Student: This site mixes acidic side chains with exposed aromatic and sulfur-containing ones, so a binder faces both charge and greasy surface. The target is an antibiotic biosynthesis monooxygenase family protein from Lederbergia.

Target sequence: MNVYIAMGTYYFLKKLEEKHSNEKMVLMQNMEGCLLWHESTGQTIFQSPKKYELMEEIGEFENEGVVLCNFIPVRDENRPVFEYGITDKIKLLQNEPGLITSRILRPLSNDTYLHMTMWKDENHIHAWKNSTMYNHVHFHSKGTNIFSGPAYSTTYFVSEENDSDKDN

Starting minibinder, 72 residues: MSALARSKLRRLLISKMNKGELKANDPEFKSIYDFVKNARDSSKEVVRDRLAEFAKKQKISPSPFLRIVDSD

Folding the sequences together gives this model.
């Protein structure tokens, strides 16, 4: 199972999603633009996707939610240590309040892992990011720096196809 | 206002911005976005009036915003 990610404008990505309506795709957006998330056992349909292998998953996508993407740059020689640590710790998320889904993605072309989580609202994200659980999932032994750079995060909202301004 | 309602309002604002109905660099957009984000202790009436005023200034329908407020 692979995950392909394309970034672009709303209407460009929306047309791709509609053209490939039988594919497992989720359109997401924030203040900076839009992201199309594609889960597939086949090849990408995007011209220049970010490519990942799905490592672990909890739960399923919903039509509403707030998505936190944590990007974690890991040195190539330290991938086995990182993967061993995070695979064990991700199981703790099963009981996290407000969690809808989790995906851990191995990069296929760069050094940056992606941990995606979907939540009922932003307050659950803030509570989790301030918890010791967040540190357990995203931080490993502090004696050896396994990371090739600082981790960073971005939030998105799942895009609704149903626009509420369709009033009479 | 509940966290869920505030999240839905912000998502609607972002959706309209990405569709070109609102401009991200407009001070009025930034102002309403921050107001909604911080409206935990605001009454439904205060939030409702602020969103209706915003929608009028932007010449868009207030109804999608007010439905979210009224359903909280």
């Amino acid at each position: 199972m692979n995950v392909y990610i394309a970034m672009g404008t709303y209407y460009f990505l929306k047309k791709l999603e509609e053209k490939h309506s039988n594919e497992k795709m989720v359109l997401m957006q924030n203040m900076e633009g839009c992201l199309l998330w594609h889960e597939s056992t086949g090849q990408t349909i995007f011209q220049s996707p970010k490519k990942y292998e799905l490592m672990e998953e909890i739960g399923e996508f919903e039509n509403e939610g707030v998505v936190l993407c944590n990007f974690i740059p890991v040195r190539d020689e330290n991938r086995p240590v990182f993967e061993y640590g995070i695979t064990d710790k991700i199981k703790l998320l099963q009981n996290e309040p407000g969690l809808i889904t989790s995906r851990i993605l191995r990069p296929l072309s760069n050094d940056t892992y992606l941990h995606m989580t979907m939540w009922k609202d932003e307050n659950h994200i803030h509570a989790w990011k301030n918890s010791t659980m967040y540190n357990h999932v995203h931080f490993h032994s502090k004696g050896t720096n396994i990371f090739s750079g600082p981790a960073y995060s971005t939030t998105y909202f799942v895009s609704e196809e149903n626009d509420s301004d369709k009033d009479n | 206002m509940s966290a869920l309602a505030r999240s839905k309002l912000r998502r609607l604002l972002i959706s309209k911005m990405n569709k070109g109905e609102l401009k991200a660099n407009d001070p009025e957009f930034k102002s309403i976005y921050d107001f909604v984000k911080n409206a935990r202790d605001s009454s439904k009436e205060v939030v409702r009036d602020r969103l209706a005023e915003f929608a009028k200034k932007q010449k868009i329908s207030p109804s999608p915003f007010l439905r979210i407020v009224d359903s909280d």

How do they meet?

Tutor: Every structure and binding outcome here is computed, not measured. The binder's first helix runs from the target's Glu122 and Glu64, past Phe157, to Gln29, Met31 and Tyr10. Its second helix also touches Met31.

Student: Is the effect of S7N+P64A on affinity positive, negative or null?

Tutor: Null, as predicted. In the first helix, Asn7 rests on the target's Phe157, which serine only grazed. In the fourth, Ala64 touches the target's Asp165, where proline touched Ser164. The binder's Arg11 loses a salt bridge but gains a hydrogen bond, so the changes may cancel.

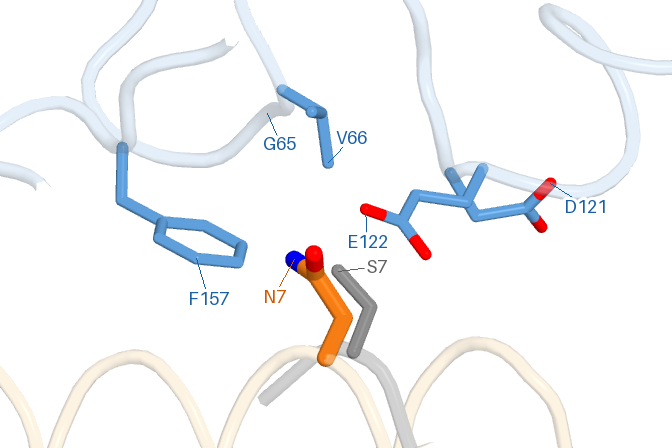
S7N near the target's Glu122 and Phe157, with the old side chain gray, the new one orange and target residues blue. These views use one predicted model apiece and draw its polar contacts as dashes; some don't hold up in repeat predictions, and the text doesn't count them.

Student: Would R6Q+P64G bind more weakly or more strongly?

Tutor: Probably neither; the predictions are roughly equal. Neither arginine nor glutamine at binder position 6 holds a steady contact. Gly64 trades proline's packing for a backbone hydrogen bond to the target's Asp167. We keep the starting design.

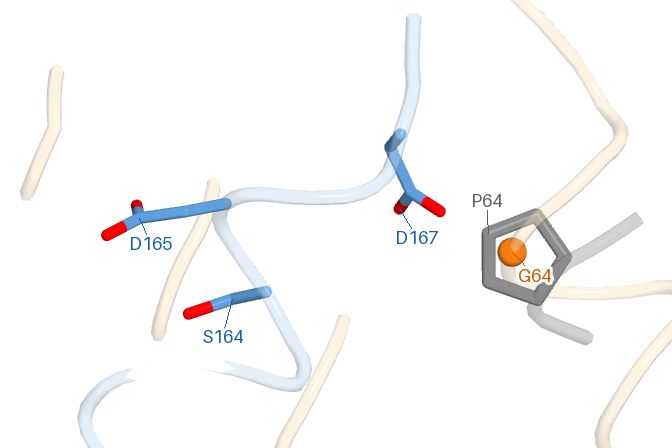
P64G with the target's Ser164, Asp165 and Asp167.

Student: Is K19Y+Y33D favourable?

Tutor: No, it is predicted to be strongly unfavourable. The binder's Lys19 lay against the target's Tyr10 and Tyr11, and its Tyr33, in the second helix, against Met31. The variant has no reliable modelled placement. A charged aspartate beside methionine could be costly, but either replacement may be responsible.

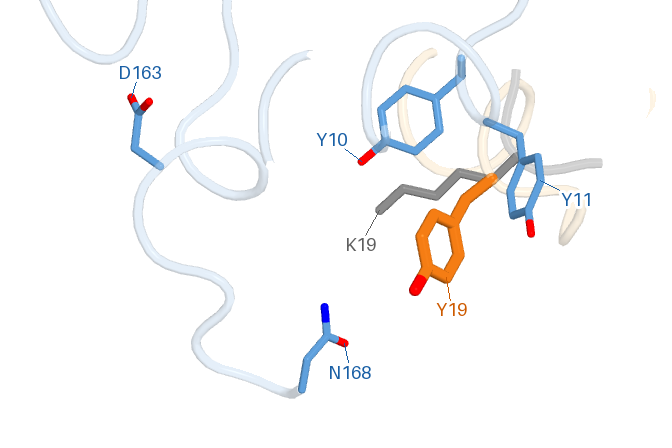
K19Y with the target's Tyr10 and Tyr11.

Student: How does K8R compare with the best design so far?

Tutor: It outperforms it in the prediction, and we carry it forward. The binder's Lys8 hardly reached the target's Glu64, whereas arginine lies against it and forms a salt bridge. The charge is unchanged, so arginine's reach and broad guanidinium group probably matter.

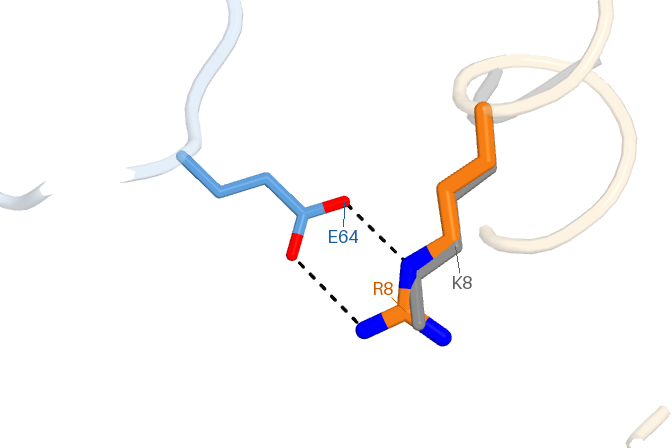
K8R with the target's Glu64.

Student: What effect does F29Y have on affinity?

Tutor: A large negative one is predicted. Both rings, on the binder's second helix, contact the target's Met31. Elsewhere, the binder's Ser7 loses a hydrogen bond while its Arg11 gains others, so the contacts don't explain the drop. Perhaps the added hydroxyl is poorly accommodated.

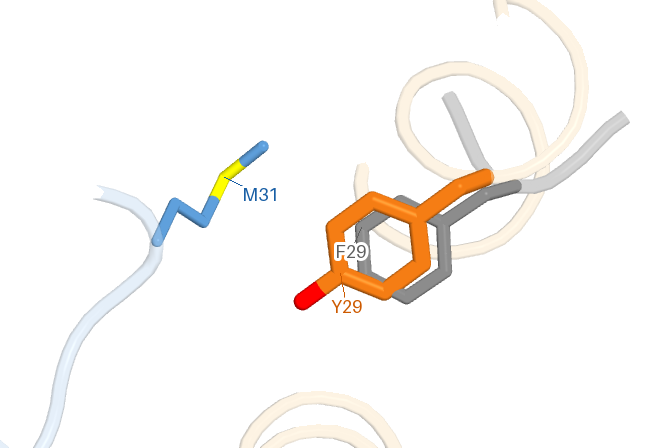
F29Y with the target's Met31.

Student: Would L4H+Y33L be weaker or stronger?

Tutor: About equal, by prediction. The binder's Leu4 only skimmed the target, and histidine makes no lasting contact. Leu33 meets the target's Met31, whereas tyrosine in the best design so far just brushes Phe157. Lost packing by the binder's Ala3 may offset that.

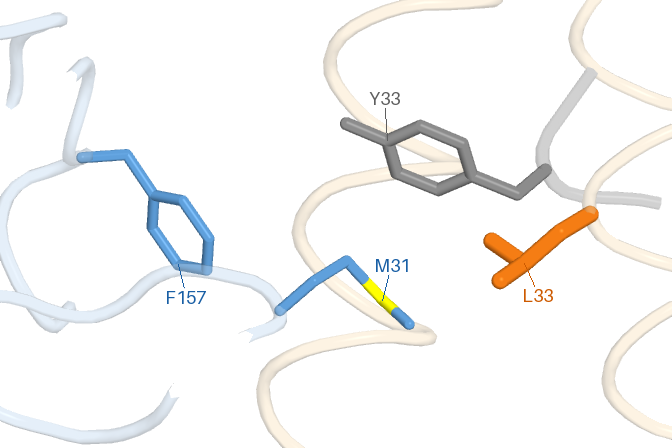
Y33L with the target's Met31 and Phe157.

Student: Is S7T+N18H a favourable change?

Tutor: Yes, it is predicted to be, and it becomes the best design so far. Thr7 keeps serine's hydrogen bond to the target's Glu122 backbone and adds packing on Val66 and Phe157, plausibly through its methyl group. His18, further along the first helix, gives up asparagine's hydrogen bond to the target's Gln29 but keeps the one to Asn30's backbone, and packs against Gln29 and Tyr10. Either replacement, or both, could supply the gain.

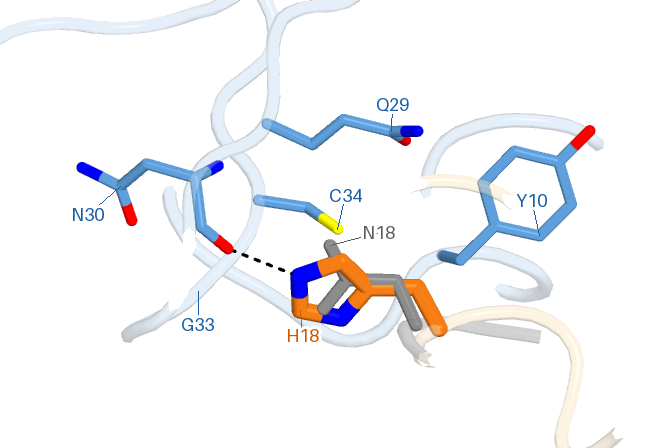
N18H with the target's Tyr10, Gln29, Asn30, Gly33 and Cys34.

Student: Evaluate R11F against that design.

Tutor: It is expected to underperform. The binder's Arg11 forms a salt bridge with the target's Glu64, hydrogen-bonds to the backbones of Asn63 and Val158, and lies along Phe157 and Glu160. Phenylalanine retains only the Phe157 contact, having neither the charge nor the donors for the polar ones.

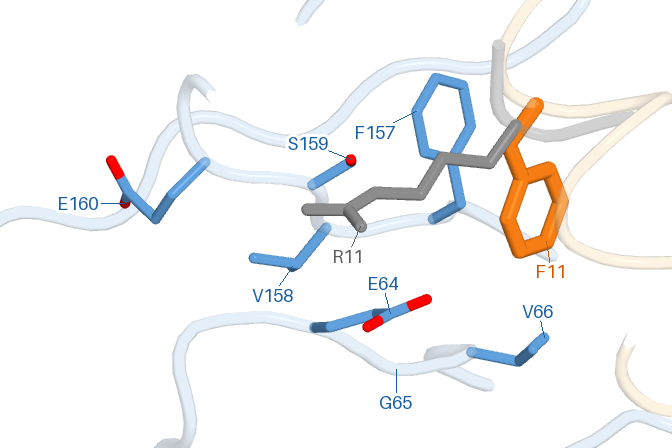
R11F with the target's Glu64, Phe157, Val158 and Glu160.

Student: Is I14A positive, negative or null?

Tutor: Strongly negative in the prediction. The binder's Ile14 sits mid-interface among the target's Gln29, Asn30, Met31 and Phe157. Alanine scarcely reaches Gln29 and Phe157, probably leaving a gap where nonpolar bulk is needed.

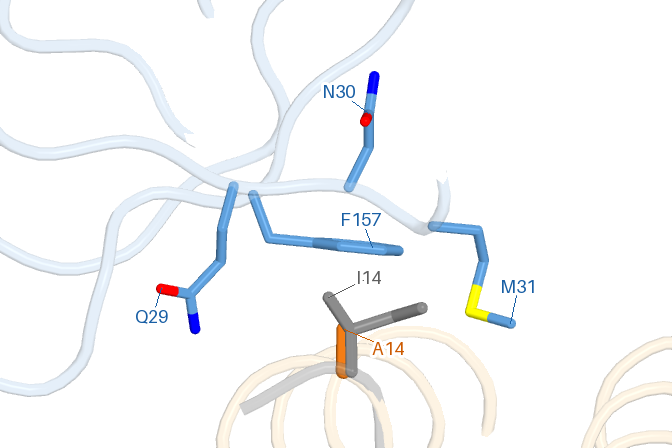
I14A with the target's Gln29, Asn30, Met31 and Phe157.

Student: Would M17Q weaken or strengthen binding?

Tutor: Neither, according to the prediction. The binder's Met17 rests on the target's Met31, and glutamine largely lets go. That first-helix contact seems to contribute little.

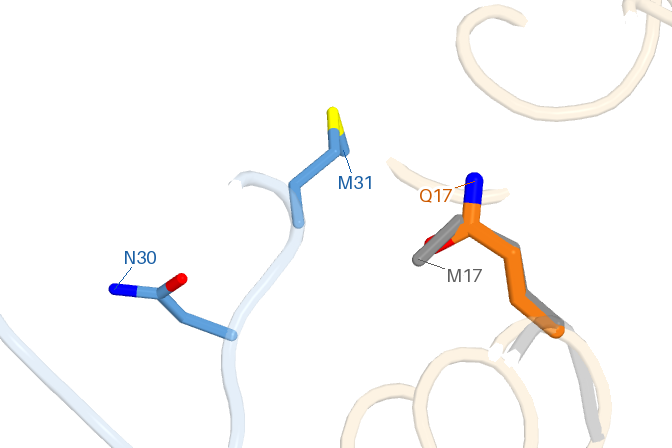
M17Q with the target's Asn30 and Met31.

Student: Is R6K+M17F favourable?

Tutor: No, predicted binding falls. The binder's Arg6 by now has a salt bridge with the target's Glu122, which lysine fails to keep, and Phe17 only brushes Met31. The binder's Thr7 also loses its hydrogen bond, and its Arg11 the bridge to Glu64. Since glutamine at 17 shed packing harmlessly, these polar losses or the ring's bulk are likelier causes.

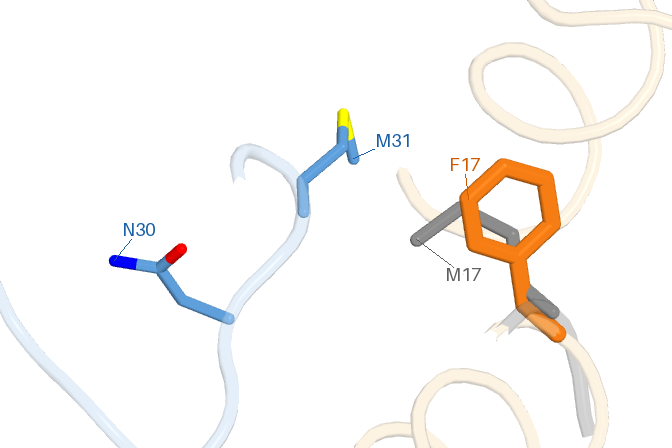
M17F with the target's Asn30 and Met31.

Student: How does R10M+I14V compare?

Tutor: It is predicted to match the best design so far, which stays. The binder's Met10 loses arginine's salt bridge to the target's Glu122 but packs against it and Phe157. Val14 keeps all of isoleucine's partners, so a slightly smaller branched side chain appears sufficient.

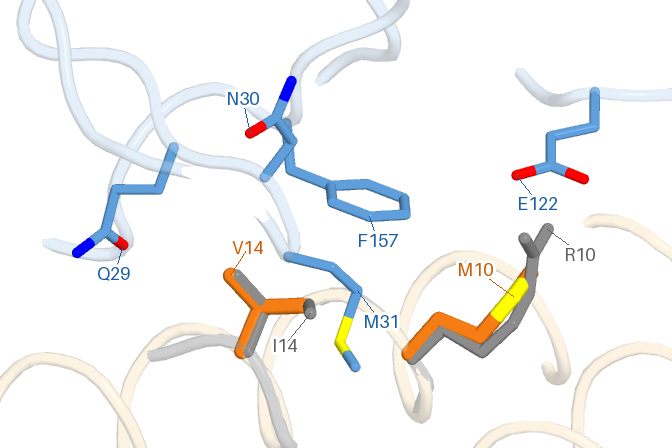
R10M+I14V with the target's Gln29, Asn30, Met31, Glu122 and Phe157.

Student: What is the effect of R11L+I14F?

Tutor: Very negative, as modelled, and no dependable bound arrangement emerges. Leucine cannot reproduce the polar bonds of the binder's Arg11, and phenylalanine may crowd the space between the target's Met31 and Phe157. Their shares cannot be separated.

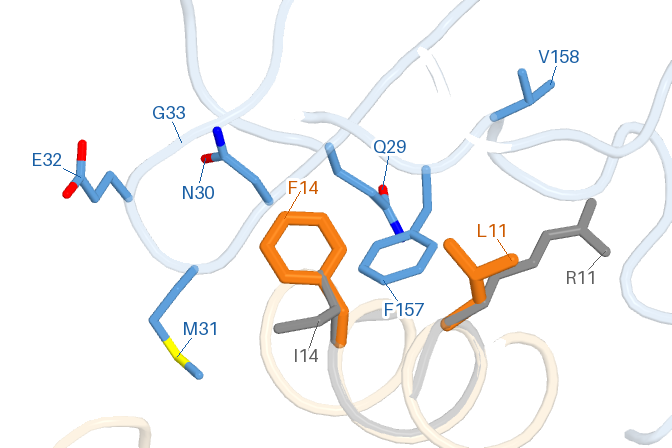
R11L+I14F laid onto the earlier design's pose, with the target's Gln29, Met31, Phe157 and Val158.

Student: Would K19A bind more weakly or more strongly?

Tutor: More weakly, the prediction says. Ala19 keeps its backbone hydrogen bond to the target's Tyr11 but loses lysine's packing on Tyr10 and Tyr11. Lysine's long carbon chain seems useful for covering those rings.

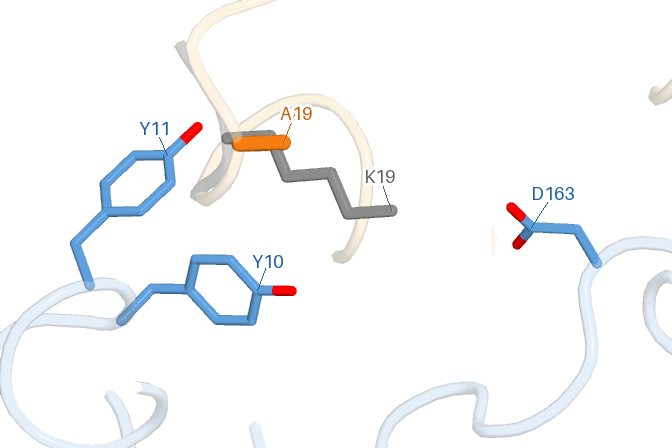
K19A with the target's Tyr10 and Tyr11.

Student: Is R11M+I14N a favourable change?

Tutor: No, a large loss is predicted. The binder's Met11 still touches the target's Glu64 and Phe157, but without arginine's salt bridge or hydrogen bonds. Asn14 bonds to the target's Met31 backbone yet keeps packing only on Asn30. Each position seems to receive chemistry better suited to the other.

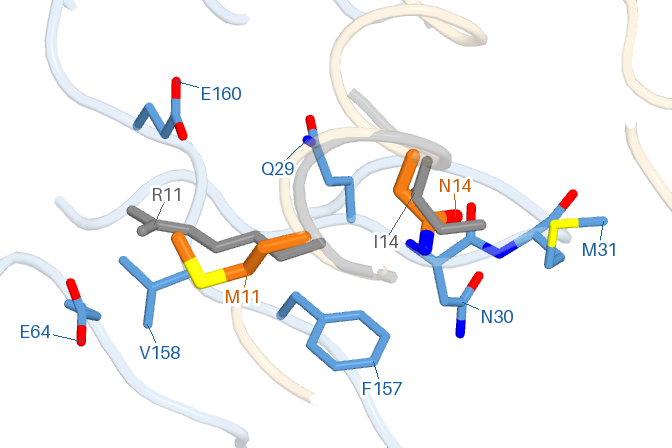
R11M+I14N with the target's Asn30, Met31, Glu64 and Phe157.

Student: Evaluate I14V+Y33M.

Tutor: It is predicted to outperform the best design so far, and replaces it. Val14 holds the target's Gln29, Asn30 and Phe157 but leaves Met31, while Met33 packs on Met31 as tyrosine did. Flexible methionine may fit there more comfortably, though the contacts show no clear cause and neither replacement appears alone.

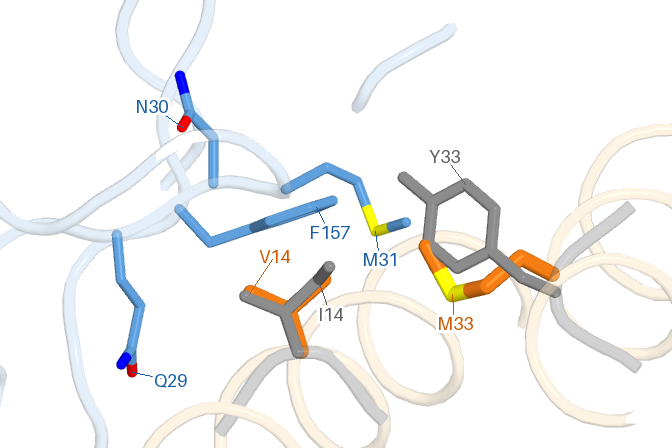
I14V+Y33M with the target's Gln29, Asn30, Met31 and Phe157.

Student: Is T7A+H18M positive, negative or null?

Tutor: The predicted effect is sharply negative, and the binder's position becomes uncertain. The binder's Thr7 and His18 bond to the target's backbone at Glu122 and Asn30, with packing around each. Alanine and methionine lack comparable donors, so the helix may lose its hold at both ends.

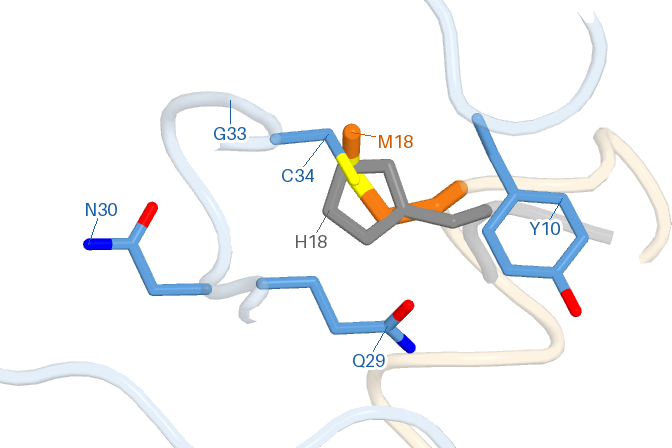
H18M with the target's Tyr10, Gln29, Asn30, Gly33 and Cys34.

Student: Would L4P+S15G be weaker or stronger?

Tutor: Weaker, by prediction. Pro4 gains packing on the target's Asp121, which leucine only skimmed, and Gly15, like serine, hardly meets Gln29. However, the binder's Arg11 loses its bridge to Glu64, and its Arg8 and Arg10 lose some packing. Proline and glycine can both unsettle a helix, which may explain these indirect losses.

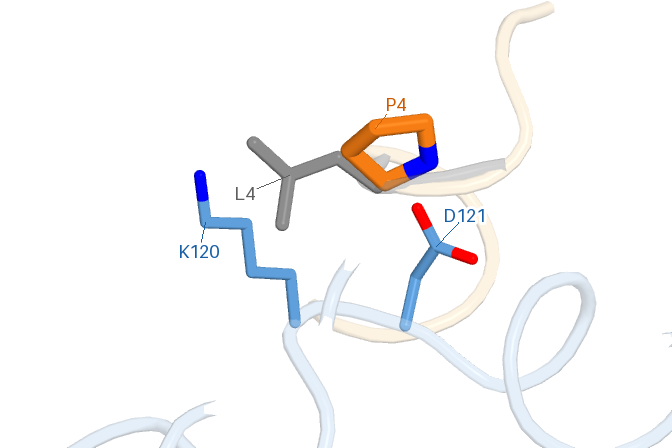
L4P with the target's Lys120 and Asp121.

Student: Which design is best overall?

Tutor: The one carrying S7T+K8R+I14V+N18H+Y33M. It is predicted to bind far better than the start, with a confidently modelled interface.

Its sequence: MSALARTRLRRLLVSKMHKGELKANDPEFKSIMDFVKNARDSSKEVVRDRLAEFAKKQKISPSPFLRIVDSD

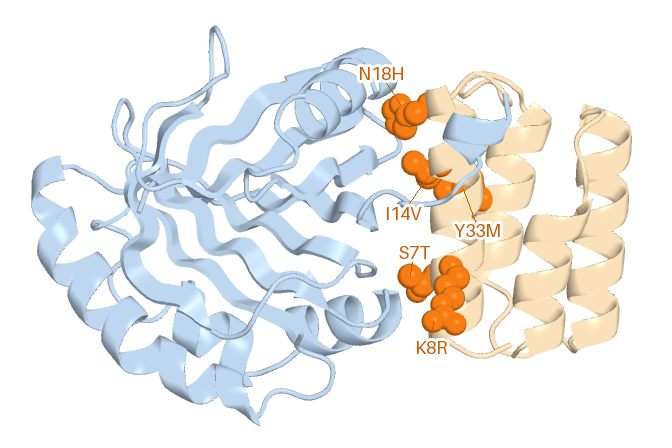
The final complex, with the target pale blue, the binder pale orange and side chains that differ from the start as orange spheres.

Student: What does this target want from a binder?

Tutor: The predictions favour an intact first helix with arginines at binder positions 8 and 11 facing the target's Glu64, the latter also bonding to nearby backbone. Position 14 suits a branched nonpolar residue, isoleucine or valine, against the target's Gln29 and Phe157. Threonine at 7 and histidine at 18, supported only as a pair, combine packing with hydrogen bonds to the target's backbone. Lysine at 19 covers the target's tyrosines, while phenylalanine at 29 and methionine at 33 cover its Met31. Binder positions 10, 17 and 64 seem more tolerant.

The predictions argue against nonpolar replacements for the binder's Arg11, alanine at 14 or 19, and tyrosine at 29. With less certainty, because they come from paired replacements, they also discourage aromatic or polar residues at 14, aspartate at 33, and proline or glycine in the first helix.